# Changing a minibinder against a PNKP phosphatase domain protein

The binder covers a surface built mostly from loops, where aromatic side chains lie among charged and polar ones. The target is a polynucleotide kinase PNKP phosphatase domain-containing protein from Cytophagia. All structures and binding effects here are computed rather than measured.

Target sequence: MNESETVRRASFTVVQNEALPRCVLVDIDGTVAQMQGRYPFDWHRVGEDLPKWPVVRTVKALKNAGYKIIFFSGRDEICRADSMAWLCNYFEWRTADFQLFMRPVQDQRKDSDVKLDLFNQHVYDQYFVELVIDDRQQVVDMWRRKLGLTCLQVDYGDF

Starting binder, 82 residues: MTEEEKEKVFWALVILAVYGMGPDLDDEEFQKVLKVVKKNPEFYEELIERLEKLKDGETPKRVKDHIEEMIEFFKEYFKKLQ

This is the structural model for those sequences.
Amino acid sequence: MNESETVRRASFTVVQNEALPRCVLVDIDGTVAQMQGRYPFDWHRVGEDLPKWPVVRTVKALKNAGYKIIFFSGRDEICRADSMAWLCNYFEWRTADFQLFMRPVQDQRKDSDVKLDLFNQHVYDQYFVELVIDDRQQVVDMWRRKLGLTCLQVDYGDF
Amino acid sequence: MTEEEKEKVFWALVILAVYGMGPDLDDEEFQKVLKVVKKNPEFYEELIERLEKLKDGETPKRVKDHIEEMIEFFKEYFKKLQ
């Protein structure tokens, strides 16, 4: 199919219930956290990551405005404890102040498929999504085009 | 290519592999890697060597599987271009 003439398949817009609590979905790697010399699969080293302060402060402002904050991560569930500790430390939140959903152990699916599945399991019909914050274009395209959600895209370092 | 440019290309592939991606010609990020490697064919052998080294380390099996797919792709891709 010619890319210049591609009529994108119609976006699937999820129907949301206005009566549900409002939330913001937030990615971790490349969005609130920046890896510091570790490989992305060095799950045991996620605690070494540094915060991307502009994004962290933005998410904190949304929390203060009354939104539920739900983190979605392509990180392997094996690093849940370290990821939770990192989030609590840099956001200065307790574990009860937010939710974190992650890639199941051994799940080989691409990140957009994992996050779509997590959305369907934990967010759809439970929250009204105000917006999503994410950095990877593949996943941003899923939020915007497949679900019809507003996604604020963080710059991801590129070549 | 500078070492920084080589590292960015290699890193992009590792990230794709970790997030469940093998070689995918429809993927915009993978296509960016292909464009850079195509413009810099002398980097091909070094790129393969860097990817092969990850297979020798403590890389998780699911990531190794995607890295192997990428290595096979680049070997075949450049064979066809010659």

The binder's first helix meets the target's Y39, P40, F41 and F159, and its other three helices add further contacts. Each variant changes the binder and is compared with the running best, initially the starting design.

## R62E and D65K

What happens when two charges in helix 4 are reversed? Binder R62 forms a salt bridge with target D76 but sits near the like-charged R103, while binder D65 hydrogen-bonds to target Q108.

The predicted effect is neutral. E62 still touches Q108, and K65 finds no steady partner. Relief from repulsion may offset the lost bonds.

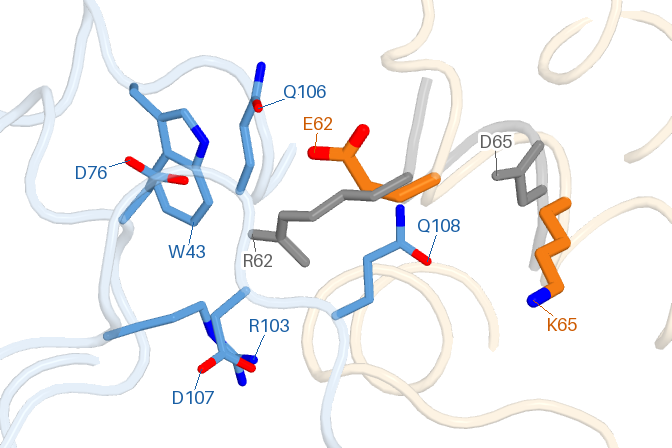
R62E and D65K near target D76, R103 and Q108, with old side chains gray, new ones orange and target residues blue. In every panel, a dashed line is a polar contact in that particular model; the text counts only contacts that most of the models share.

## F10I and L54T

How do smaller side chains fare here? Binder F10, in helix 1, rests against target Y39, and L54, in helix 3, against Y39 and F41.

The predicted effect is strongly negative, and the binder cannot be placed reliably. Either change could thin the nonpolar cover over these rings.

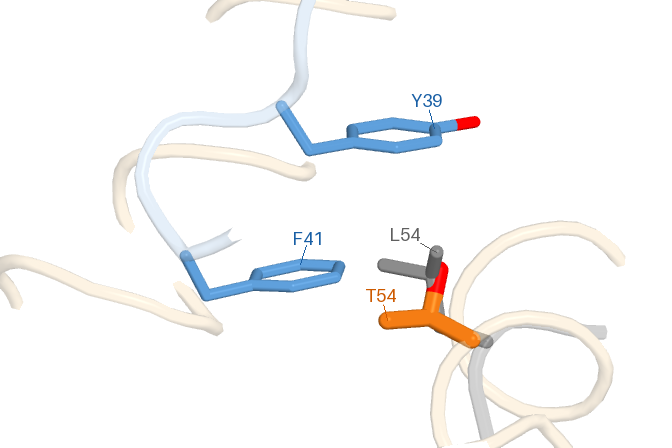
L54T beside target Y39 and F41, laid onto the earlier design's pose.

## V9Q and L54E

Can polar groups replace binder V9, which touches target F159 from helix 1, and L54, which touches Y39 and F41?

The predicted effect is again strongly negative, with no dependable binding arrangement. An amide and a carboxylate probably sit poorly against aromatic faces, though their separate costs are unknown.

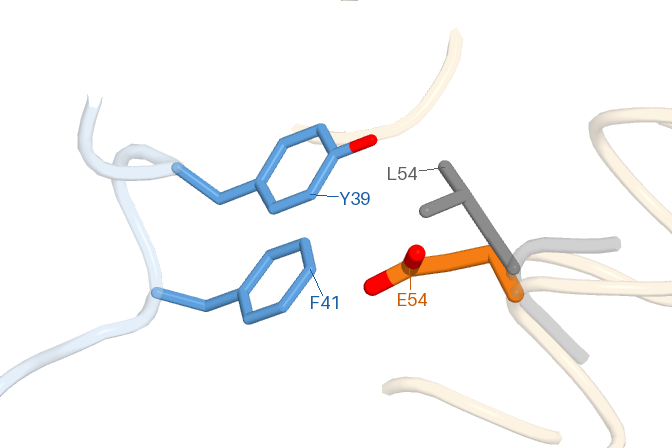
L54E beside target Y39 and F41, superimposed on the earlier design's pose.

## I15A and L54E

What if the glutamate replacing L54 is paired with I15A? Binder I15, in helix 1, only grazes target P40, R136 and Y156.

A large negative effect is predicted, and the docking is uncertain. Suspicion falls on the shared L54E, but it is never tried alone.

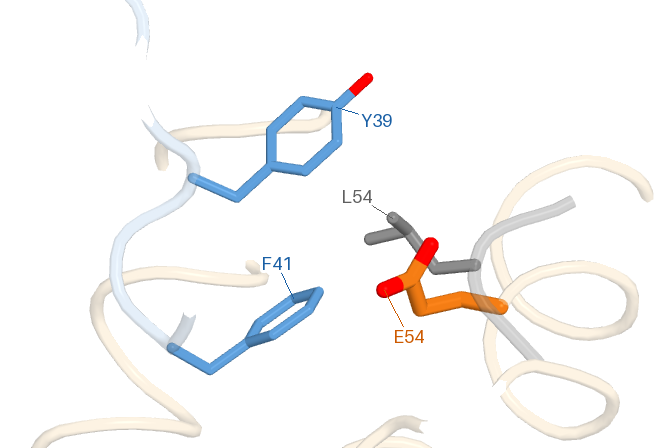
L54E next to target Y39 and F41.

## V14W and G20Q

Is there room for more bulk? Binder V14, in helix 1, lies against target P40 and F41, and the loop residue G20 skims R103 and Q108 to K110.

The predicted effect is sharply negative, leaving no trustworthy complex. Tryptophan may be too large, or the loop may need glycine's flexibility.

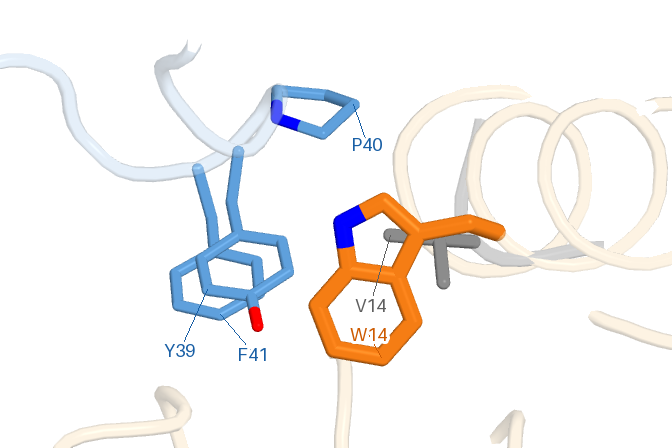
V14W beside target Y39, P40 and F41.

## M21D and E29H

What follows from moving an acidic group? The binder's loop residue M21 touches target K110, while E29, in helix 2, forms a salt bridge with target R136.

The prediction is essentially unchanged. D21 pairs with K110, and H29 leans on target Y156 and F159. One salt bridge may simply compensate for the other.

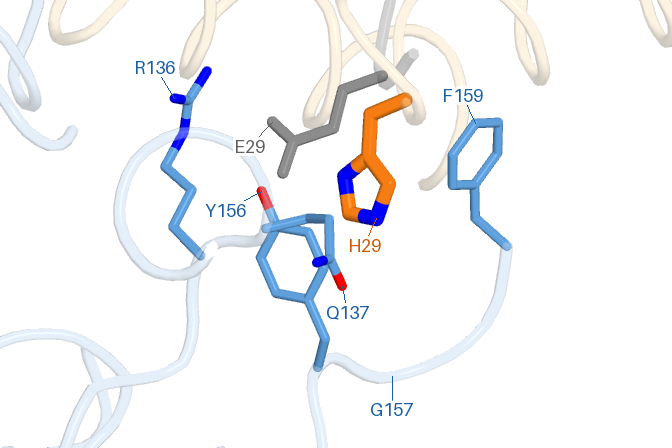
E29H near target R136, Y156 and F159.

## E28Y and V63L

Do larger side chains matter at binder E28, which brushes target Q137 from helix 2, and V63, which meets F41 from helix 4?

The predicted effect is negligible. Y28 settles against Q137 and L63 stays on F41, but binder T59 loses touch with that ring, perhaps cancelling any gain.

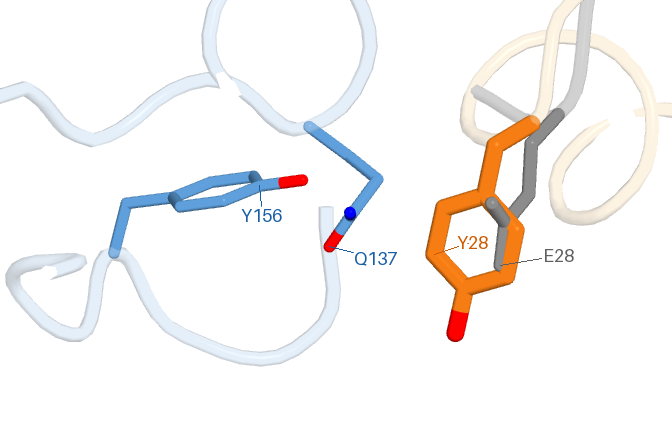
E28Y near target Q137 and Y156.

## V18I and R62K

How do two conservative changes fare? Binder V18, in helix 1, nestles against target P40, F41 and W43, while R62 pairs with D76.

The predicted effect is strongly negative, with no reliable placement. Since position 62 has already accepted a charge reversal, crowding by I18 is the likelier cause, though unproven.

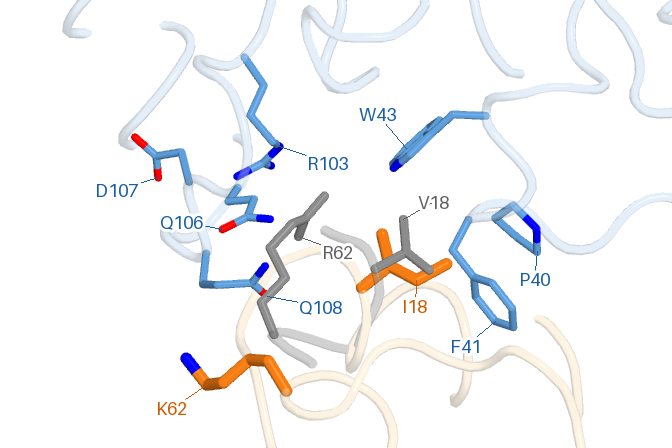
V18I and R62K with target P40, F41, W43, R103 and Q108.

## E28A and P60D

What do alanine and aspartate do where binder E28 grazes target Q137 and the loop residue P60 lies against F41?

A large negative effect is predicted, and the binder's position is unresolved. P60D plausibly matters more, as it removes a rigid nonpolar ring and brings charge toward F41.

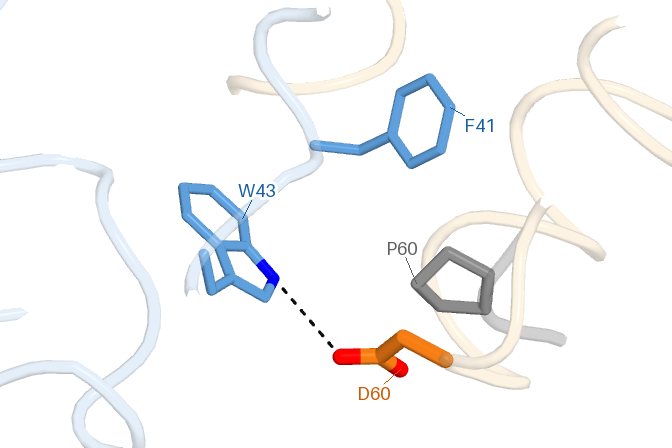
P60D near target F41 and W43.

## E52K and R62Y

What if binder E52, in helix 3 with no steady target partner, becomes lysine, while R62 trades its pairing with target D76 for a ring?

The predicted effect is neutral. K52 also stays clear of the target, and Y62 touches Q108. The D76 salt bridge again looks dispensable.

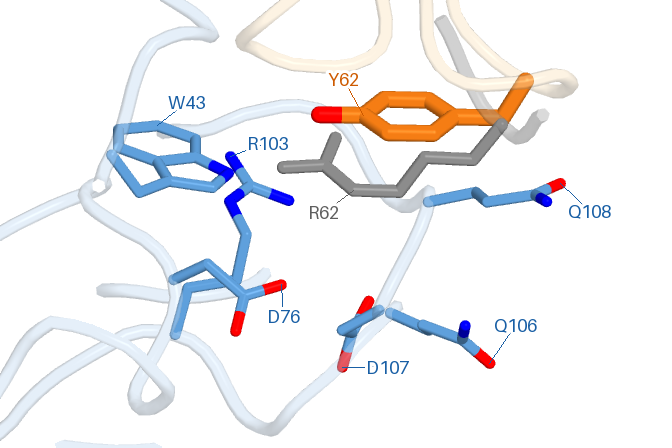
R62Y near target D76, R103 and Q108.

## V14I and M21Q

What comes of isoleucine at binder V14, against target P40 and F41, with glutamine at M21, against K110?

The predicted effect is strongly positive, and this variant becomes the running best. I14 now reaches target Y39 as well, while Q21 stays against K110. Binder D24 and D27 gain salt bridges with target K110 and R136, respectively. One extra carbon may fill space that tryptophan would overfill, but the two changes cannot be credited separately.

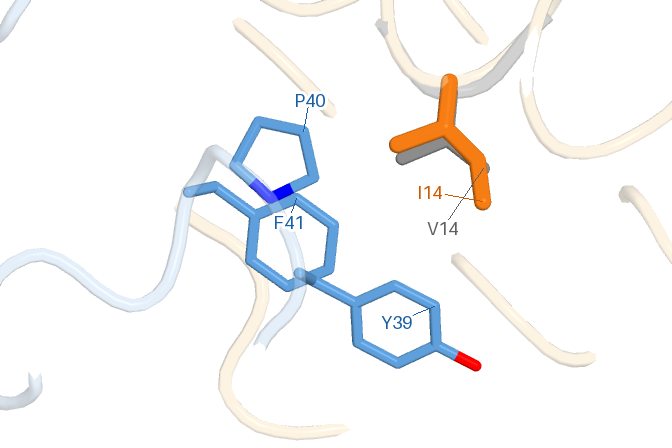
V14I against target Y39, P40 and F41.

## R62V and D65E

How does helix 4 respond in this new background? Binder R62 now touches target R103, Q106 and Q108, and D65 still hydrogen-bonds to Q108.

The predicted effect is strongly negative. V62 keeps Q106 and Q108, and E65 keeps the hydrogen bond, so local contacts explain little. Farther away, binder W11 loses target M35 and binder D24 loses its K110 salt bridge, suggesting a wider shift.

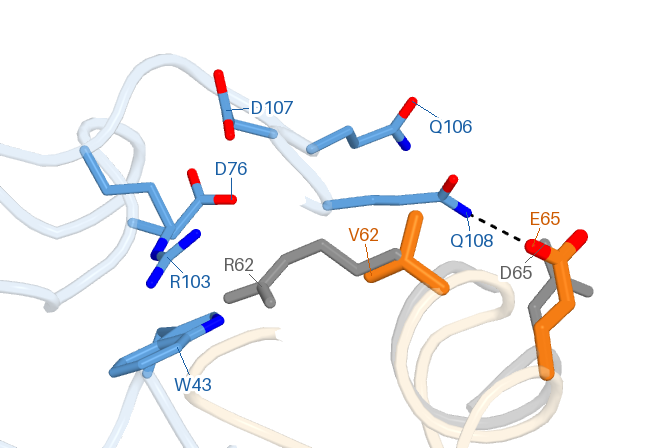
R62V and D65E near target R103, Q106 and Q108.

## A12M and E29D

What happens when one side chain grows and another shortens? Binder A12, in helix 1, touches target F159, and E29 now hydrogen-bonds to Y156.

The predicted effect is positive, and both changes join V14I and M21Q in the running best. M12 stays on F159, and binder D29 keeps the Y156 bond. Binder Y19 gains contact with target W43, and R62 bonds to the backbone of target D107. Methionine may cover F159 more fully, although either change could be responsible.

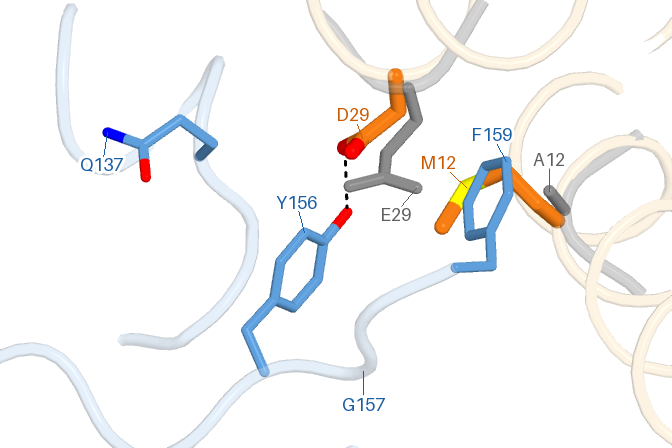
E29D and A12M near target Y156 and F159.

## L16W and L54V

Can binder L16, grazing target R136 from helix 1, grow while L54, against Y39 and F41, shrinks?

A large negative effect is predicted. W16 remains at the fringe of R136, and V54 still meets both rings, but binder I14 loses Y39 and W11 loses target M35. Either change may disturb how helix 1 sits.

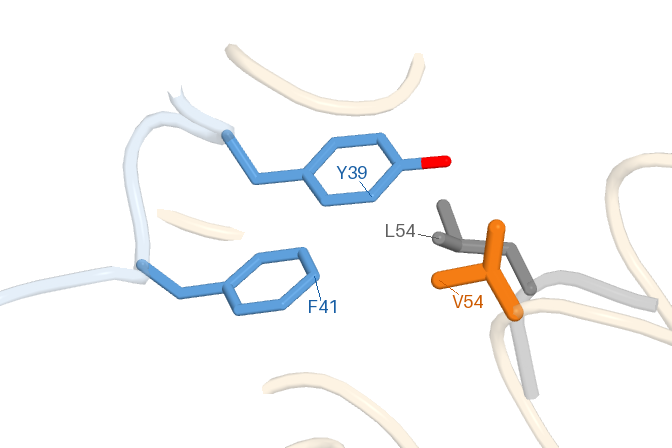
L54V beside target Y39 and F41.

## K8R and K32S

What about the binder lysines touching target F159, K8 in helix 1 and K32 in helix 2? K32 also forms a salt bridge with target D158.

The predicted effect is negative. Both replacements still touch F159, but the salt bridge disappears, a plausible cause. Binder H66 also loses its contact with target Q108.

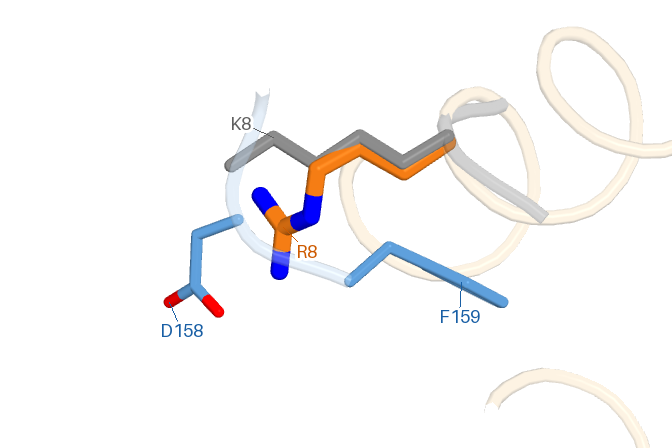
K8R near target D158 and F159.

## M12D and D27P

What follows when binder M12, against target F159, becomes acidic, and the loop residue D27, paired with target R136, becomes proline?

The predicted effect is heavily negative, and no convincing complex emerges. Charge beside F159, a lost salt bridge and a stiffened loop could each contribute.

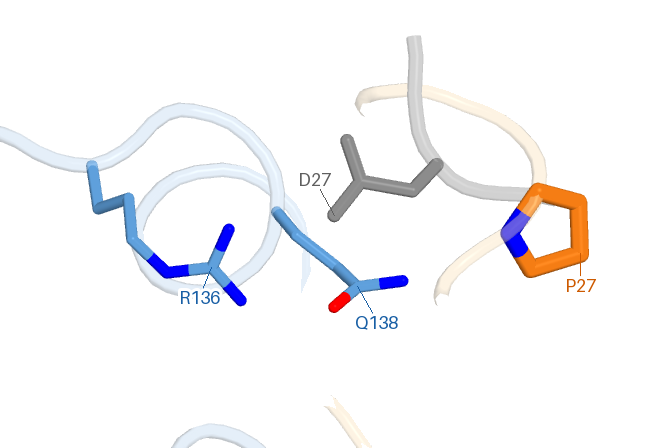
D27P near target R136 and Q138, laid onto the earlier design's pose.

## D27R and R62Y

What if binder D27, paired with target R136, turns positive, while R62, bonded to the target's D107 backbone, becomes tyrosine?

The predicted effect is strongly negative. R27 faces the like-charged R136, Y62 keeps only Q108, and binder D24 loses its K110 salt bridge. Repulsion is the likely culprit, since R62Y appears in an earlier neutral variant, though in a different background.

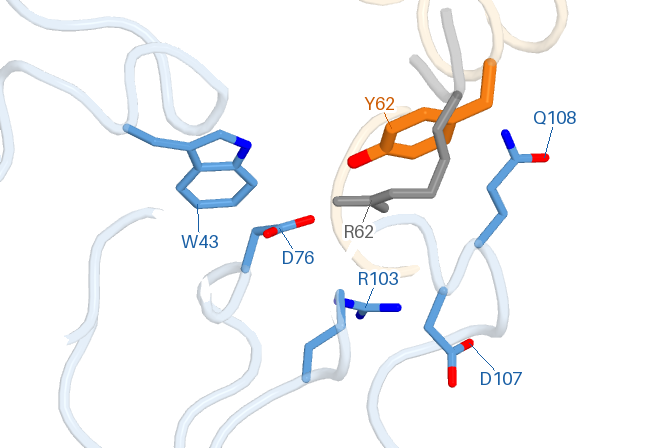
R62Y near target R103, D107 and Q108.

## What this target wants

The best design overall carries A12M, V14I, M21Q and E29D. It is predicted to be far better than the start, with a confidently modelled interface.

Final binder: MTEEEKEKVFWMLIILAVYGQGPDLDDEDFQKVLKVVKKNPEFYEELIERLEKLKDGETPKRVKDHIEEMIEFFKEYFKKLQ

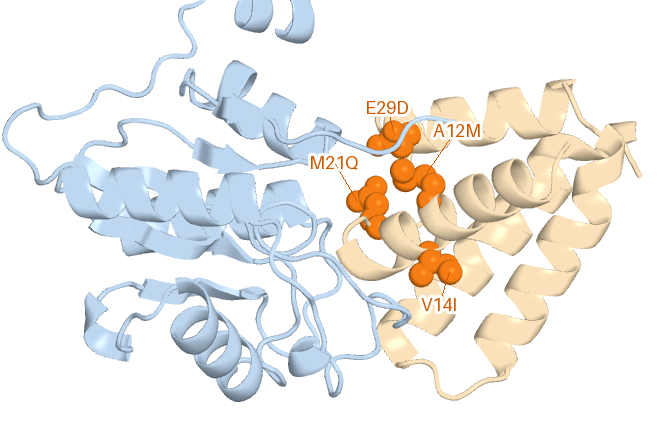
The whole final complex, with the target pale blue, the binder pale orange and side chains that differ from the start as orange spheres.

Because changes come in pairs, lessons about single positions are inferences. The predictions favor closely fitted nonpolar side chains around target Y39, P40, F41 and W43: the binder's W11, I14, V18, L54, P60 and V63. Target F159 suits similar company, supplied by binder V9, M12, V33 and V36. Binder Y19, never varied, hydrogen-bonds to target D29 and to the D111 backbone.

Around these patches, the predictions favor complementary charges, with binder D24 facing target K110, D27 facing R136 and K32 facing D158. Polar side chains suit binder positions 21 and 29, while tolerance at 62 seems to depend on context.

The predictions argue against charge at binder positions 12, 54 and 60, a smaller residue at 54, tryptophan at 14, extra bulk at 18, and a positive side chain facing target R136.